The target was an HTH cro/C1-type domain-containing protein from Rhodospirillales.

Target sequence: MTEAEIETAIASDPDASPLTETEGMALRLQAVRKRLGLSQPEFAERFHIPVGTLRDWEQARRRIDAAAWAYIQVIDNEPEAVLRALQAA

Starting nanobody (VHH) sequence: DVQLVESGGGLVQAGGSLGLSCAASGTTISGAWVGWYRQAPGKQREMVATSLPGGIAIYADSAKGRFTISRDNAKNTVYLQMNSLKPEDTAVYYCNYIRFGDGGPDEEYWGQGTQVTVSS

Modelled complex:
């Protein structure tokens, strides 16, 4: 199984071990990125997040703070609006 | 030494307005995420608004439509305009600065806080 298949199986399996909050947020971030069809470097470039930071968040090596999480939720809900705003800067 | 100095807090009647400012020294805000958090008595600190490099502003649901964050990179200052204030907005407001590390630790700084009290 690929890493992506393992991650998808864990996220969809209600019998999986309980996740920590950091692990749960990491999986939700990964789901946002994959729904948009973007690799980690592509997502990082488009949304102006350092790629190392994005990797640490998705591996649950670093907790996603409140400001970053709010931004990720805006990306999830309004990705085209975010991209337009970033281009206008 | 990095310092973030908040000002503009005070006592205001419900429905009123206050403007907060946060002046940074010892670092620049231009590449940083700068914003405002608040902590009411007995509650956890919560994000209110954050200004990202490139001009995007992110707001907590409680702040949307009433508060406006802005930054002035030339003055190295971030602002929070608070309108239509409610007693529930009573809290200590903290300025926060984060520059995310890419392969290293983040640079994070906090201000001392400024009290906002909204009376009915």
């Amino acid at each position: 199984m690929t890493e992506a298949e393992i991650e998808t199986a864990i996220a969809s399996d209600p019998d999986a071990s309980p996740l920590t909050e950091t692990e749960g947020m990491a999986l939700r971030l990964q789901a946002v990125r994959k729904r948009l069809g973007l690799s980690q470097p592509e997502f990082a470039e488009r949304f102006h997040i350092p790629v190392g930071t994005l990797r640490d968040w998705e591996q649950a090596r670093r907790r996603i703070d409140a400001a970053a999480w709010a931004y990720i939720q805006v990306i999830d809900n309004e990705p085209e609006a975010v991209l337009r705003a970033l281009q206008a800067a | 030494d990095v310092q973030l100095v908040e000002s503009g807090g005070g006592l205001v009647q419900a429905g009123g307005s206050l403007g907060l400012s946060c002046a940074a020294s010892g670092t620049t805000i231009s590449g940083a995420w700068v914003g405002w958090y608040r902590q009411a008595p007995g509650k956890q600190r919560e994000m209110v608004a954050t200004s990202l490099p490139g001009g995007i502003a992110i707001y907590a649901d409680s702040a949307k439509g009433r508060f406006t964050i802005s930054r002035d990179n030339a003055k190295n200052t971030v602002y929070l305009q608070m309108n239509s204030l409610k007693p529930e907005d009573t809290a200590v407001y903290y300025c926060n600065y984060i520059r995310f590390g890419d392969g290293g630790p983040d640079e994070e700084y906090w201000g001392q806080g400024t009290q906002v009290t909204v009376s009915s």

All structures and changes in binding reported here were predicted, not measured.

## Candidate 1

The first mutation was D to V at position 102 of the binder (numbered sequentially), in CDR3. The aspartate lay against target P50 and hydrogen-bonded to the backbone of target G52. Set against its parent, the starting design, the variant was predicted to be a far weaker binder. It could not be placed reliably, perhaps because the valine side chain cannot form that bond.

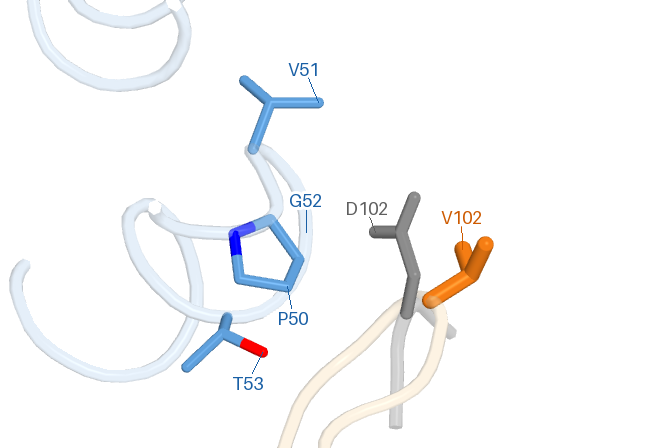
D to V at position 102, overlaid on the parent's pose, with the old side chain gray, the new one orange and target P50, V51, G52 and T53 blue. Only one of the repeated predictions is pictured each time, with dashes for its possible hydrogen bonds; only those that persist from model to model count as bonds in the text.

## Candidate 2

In CDR2, L to R at position 52 replaced a leucine resting on target Y71. After this mutation, the predicted affinity was much lower. No dependable pose emerged; a long, charged side chain probably suited this aromatic contact poorly.

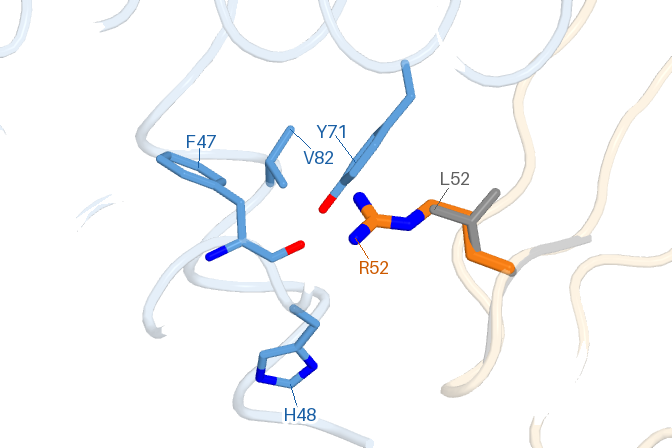
L to R at position 52, overlaid on the parent's pose, with target F47, H48, Y71 and V82.

## Candidate 3

I to D at position 56 altered a CDR2 residue touching target V82, A85 and L86. The variant showed reduced predicted binding. Its placement was uncertain, but burying a carboxylate against this nonpolar helix would probably be costly.

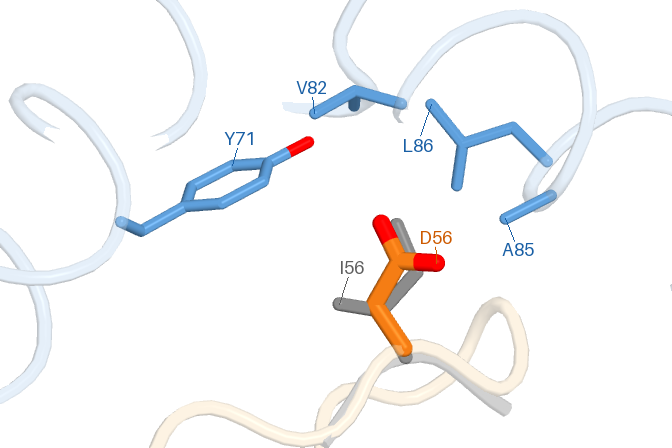
I to D at position 56, overlaid on the parent's pose, with target Y71, V82, A85 and L86.

## Candidate 4

G to R at position 104 added a side chain where the CDR3 backbone hydrogen-bonded to target R62. The variant was predicted to be a weaker binder than the parent. Its pose was unresolved, leaving lost glycine flexibility and repulsion from R62 as possible causes.

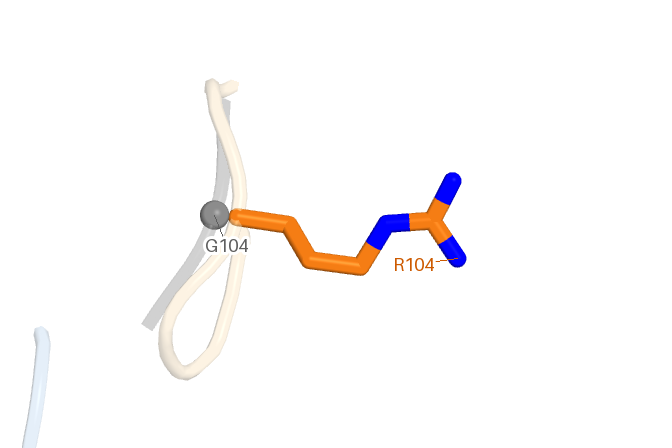
G to R at position 104, with no target residue near enough to draw.

## Candidate 5

In CDR1, W to F at position 33 shrank the ring system covering target A67, A68 and Y71. The computed affinity afterwards was far lower. No reliable complex was obtained, and phenylalanine may have been too small to span this helical surface.

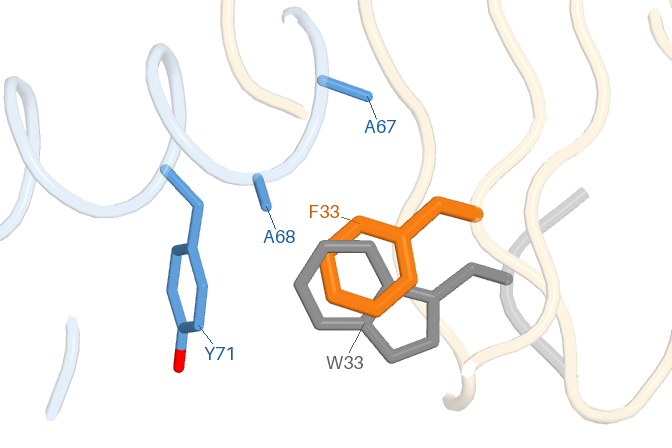
W to F at position 33, with target A67, A68 and Y71.

## Candidate 6

I to L at position 56 reshaped the side chain contacting target V82, A85 and L86. The variant showed improved predicted binding and became the parent. Leucine leaned on target Y71 instead, suggesting that different branching fitted better while preserving the nonpolar character that aspartate lacked.

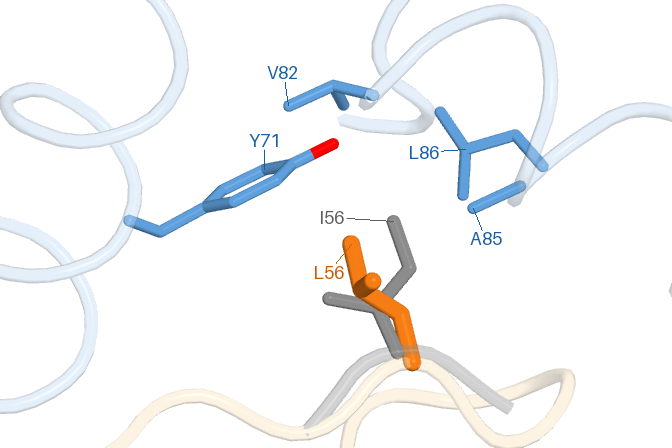
I to L at position 56, with target Y71, V82, A85 and L86.

## Candidate 7

I to V at position 58 shortened a CDR2 residue seated against target A70, Y71 and V74. Relative to the new parent, the variant was predicted to be a much weaker binder. It lacked a trustworthy pose; the missing carbon may have been needed for close packing.

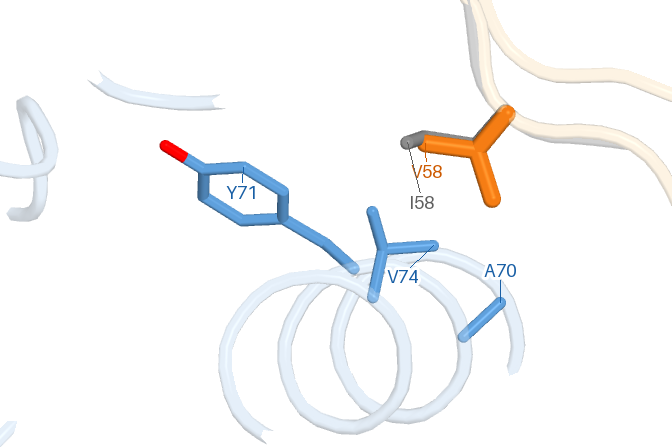
I to V at position 58, overlaid on the parent's pose, with target A70, Y71 and V74.

## Candidate 8

L to V at position 52 shortened another side chain touching target Y71. After this mutation, the modelled affinity was far lower. The binding geometry remained uncertain, though valine plausibly lacked leucine's reach.

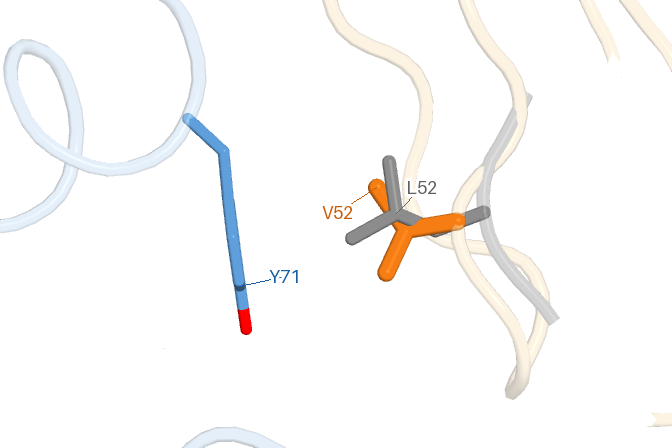
L to V at position 52, with target Y71.

## Candidate 9

D to Y at position 102 put an aromatic ring where aspartate had contacted target P50 and G52. The variant showed greatly reduced predicted binding. It was not placed convincingly, and added bulk apparently could not substitute for the carboxylate's hydrogen bond.

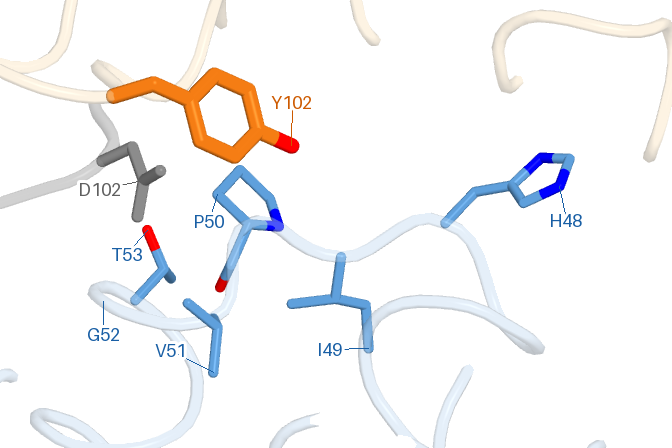
D to Y at position 102, overlaid on the parent's pose, with target H48 through T53.

## Candidate 10

D to T at position 102 exchanged the same carboxylate, bonded to target G52, for a hydroxyl. Compared with the parent, the variant was predicted to be a far weaker binder. No pose was dependable, but the result suggested that polarity alone was insufficient.

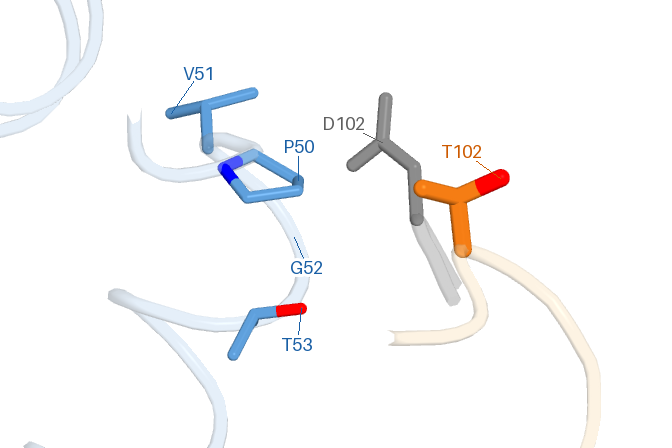
D to T at position 102, with target P50 through T53.

## Candidate 11

D to S at position 102 placed a small, unbranched residue at the contact with target P50 and G52. The resulting predicted affinity was much lower, and the pose again uncertain. Since valine, tyrosine, threonine and serine are all neutral, charge probably mattered: target G52 lay near the start of a helix, where exposed backbone NH groups favor a carboxylate.

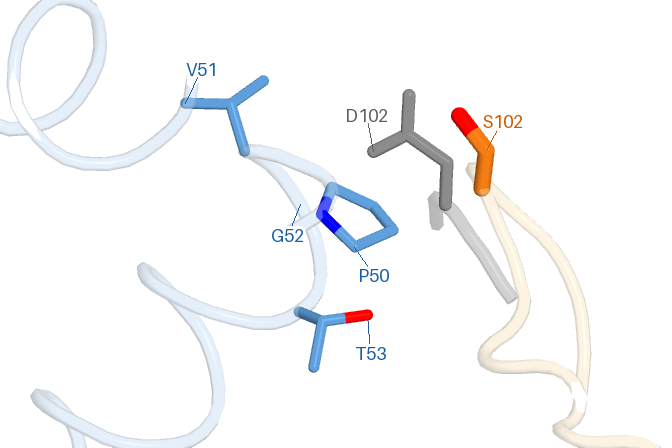
D to S at position 102, overlaid on the parent's pose, with target P50 through T53.

## Candidate 12

D to P at position 106 removed a CDR3 aspartate that formed a salt bridge with target R62 but also sat near the negatively charged target D65. The variant showed greatly improved predicted binding and was carried forward.

Proline itself only grazed those residues. Elsewhere, binder G104 gained a backbone hydrogen bond to target D56 and binder P105 settled against target R62, although binder D102 lost its packing with target P50 and binder E108 approached the like-charged D65. Relieved repulsion at position 106 and a stiffer loop may together have outweighed the lost salt bridge.

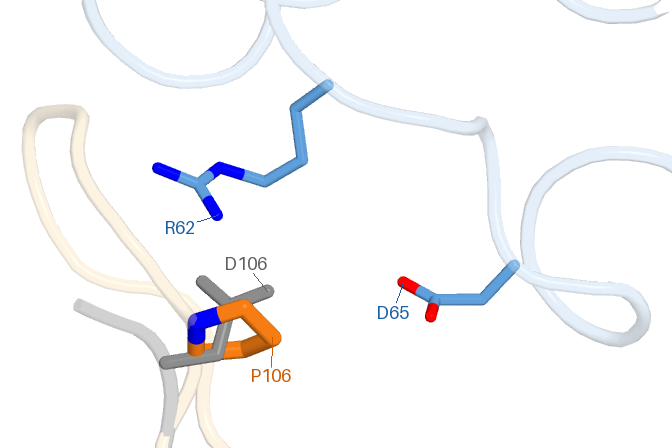
D to P at position 106, with target R62 and D65.

## Candidate 13

G to L at position 101 enlarged a CDR3 residue whose backbone hydrogen-bonded to target T53. The variant was predicted to be a roughly equivalent binder, and the parent was kept. That bond persisted, probably because it needed no side chain, while binder D102 regained target P50 and binder G104 lost its bond to target D56.

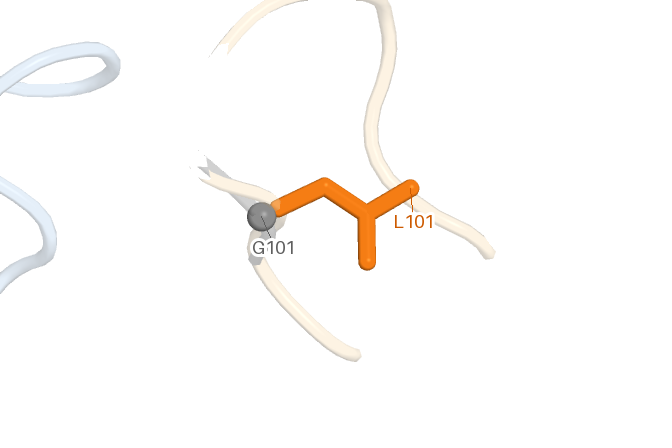
G to L at position 101, with no target residue near enough to draw.

## Candidate 14

L to P at position 56 replaced a leucine that by now touched both target Y71 and L86. After this mutation, the computed affinity was far lower. No reliable pose was found; proline may have shortened the contact or distorted CDR2.

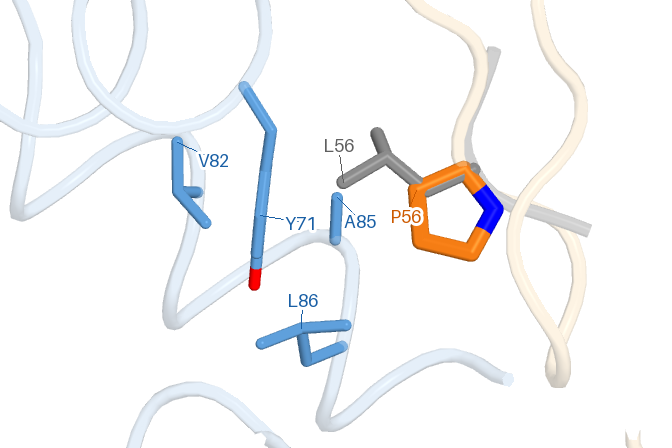
L to P at position 56, overlaid on the parent's pose, with target Y71, V82, A85 and L86.

## Candidate 15

P to S at position 105 removed the CDR3 ring lying against target R62. The variant showed sharply reduced predicted binding. Its placement was doubtful, and serine presumably gave up both packing surface and loop rigidity.

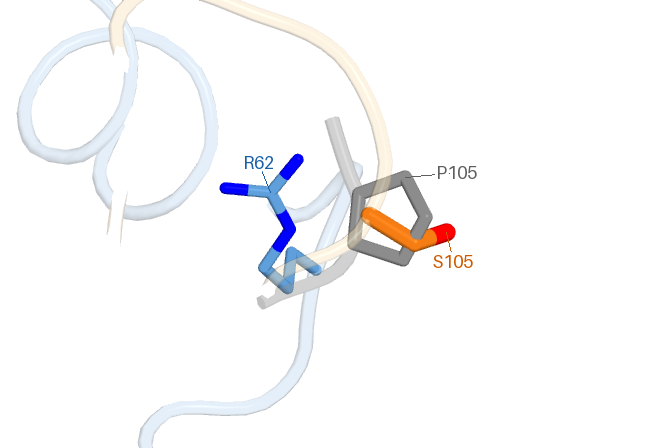
P to S at position 105, with target R62.

## Candidate 16

F to M at position 100 replaced the CDR3 ring nestled among target P50, T53, W57 and D65. Against the parent, the variant was predicted to be a much weaker binder. The complex was poorly defined, and flexible methionine probably could not reproduce the flat aromatic contact.

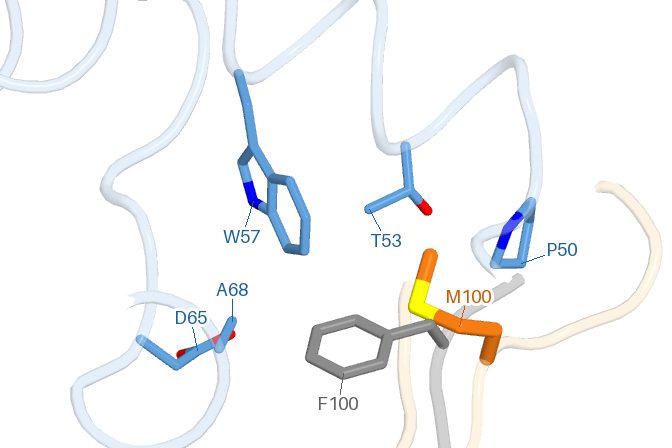
F to M at position 100, overlaid on the parent's pose, with target P50, T53, W57 and D65.

## Candidate 17

F to Y at position 100 added a hydroxyl to that same ring, which bordered target D65. After this mutation, the predicted affinity was higher, and the variant became the parent. Tyrosine retained contact with target P50, T53 and W57 and hydrogen-bonded to D65. Binder I98 no longer touched D65, and binder E108 no longer held a like charge near it. The new bond, perhaps aided by reduced repulsion, likely explained the gain.

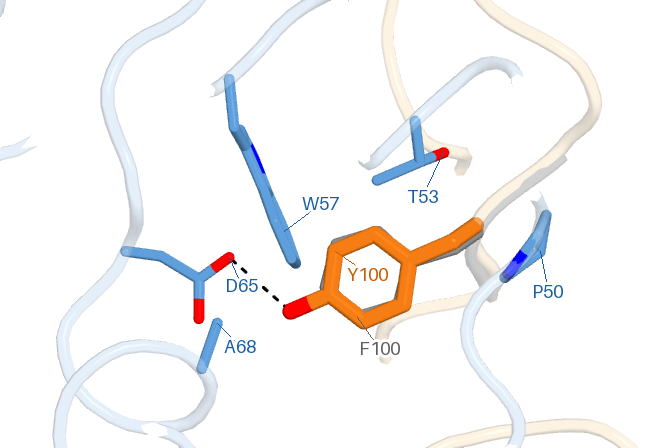
F to Y at position 100, with target P50, T53, W57 and D65.

## Candidate 18

L to F at position 52 introduced a ring where leucine met target Y71. The variant showed greatly reduced predicted binding. Phenylalanine still touched Y71, so the contacts did not explain the loss. Taken with arginine and valine, it suggested a preference for leucine's particular shape.

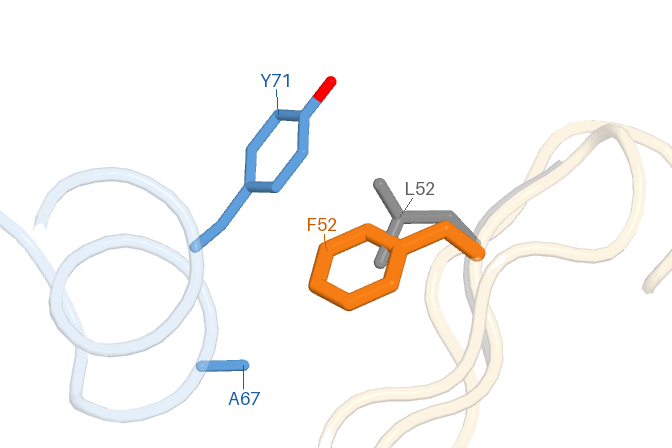
L to F at position 52, with target A67 and Y71.

## Candidate 19

L to M at position 56 lengthened the side chain touching target Y71 and L86. The variant was predicted to bind about as well as the parent and was not retained. Methionine kept both contacts and also reached target V82 and A85, with its flexibility possibly offsetting the extra packing.

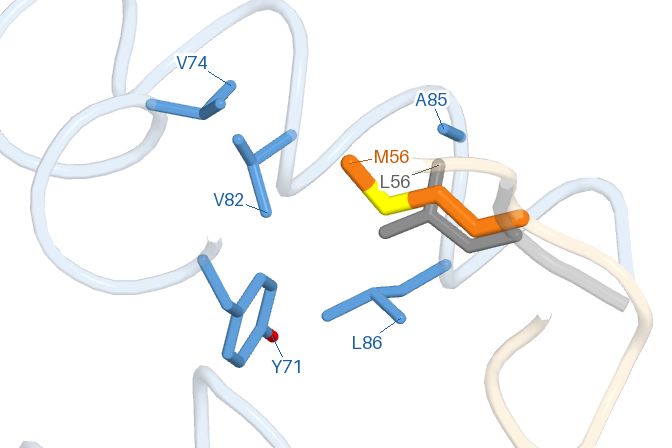
L to M at position 56, with target Y71, V74, V82, A85 and L86.

## The resulting design

The best design was candidate 17, which combined I to L at position 56, F to Y at position 100 and D to P at position 106. It was predicted to bind far better than the starting nanobody, through a confidently modelled interface.

Final sequence: DVQLVESGGGLVQAGGSLGLSCAASGTTISGAWVGWYRQAPGKQREMVATSLPGGLAIYADSAKGRFTISRDNAKNTVYLQMNSLKPEDTAVYYCNYIRYGDGGPPEEYWGQGTQVTVSS

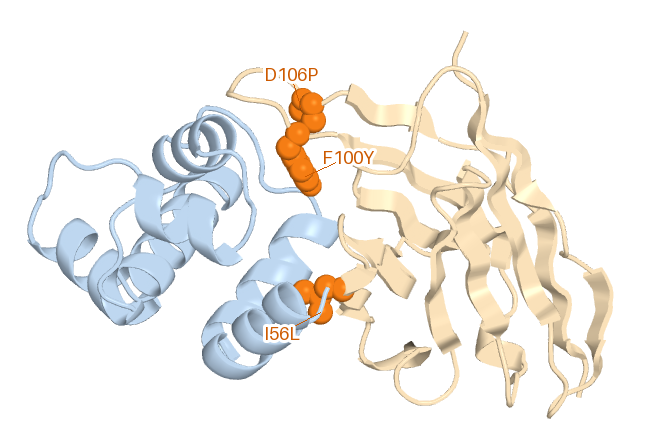
The final complex, with the target pale blue, the binder pale orange and the mutated side chains as orange spheres.

The predictions favored a closely fitted nonpolar surface against the target helix bearing A67 and Y71. Binder W33, L52 and I58 supplied it and tolerated none of the replacements tried, while binder Y37 and T50 made further, untested contacts. Position 56 was best served by leucine or methionine, with aspartate and proline to be avoided.

In CDR3, the predictions favored an aromatic ring at position 100 able to hydrogen-bond to target D65, and aspartate rather than a neutral residue at 102, facing the backbone of target G52. Binder positions 101 and 104 bonded through their backbones; the former accepted leucine, whereas the latter did better with glycine than arginine. Proline was preferred both at 105, against target R62, and at 106, in place of an acidic side chain near target D65.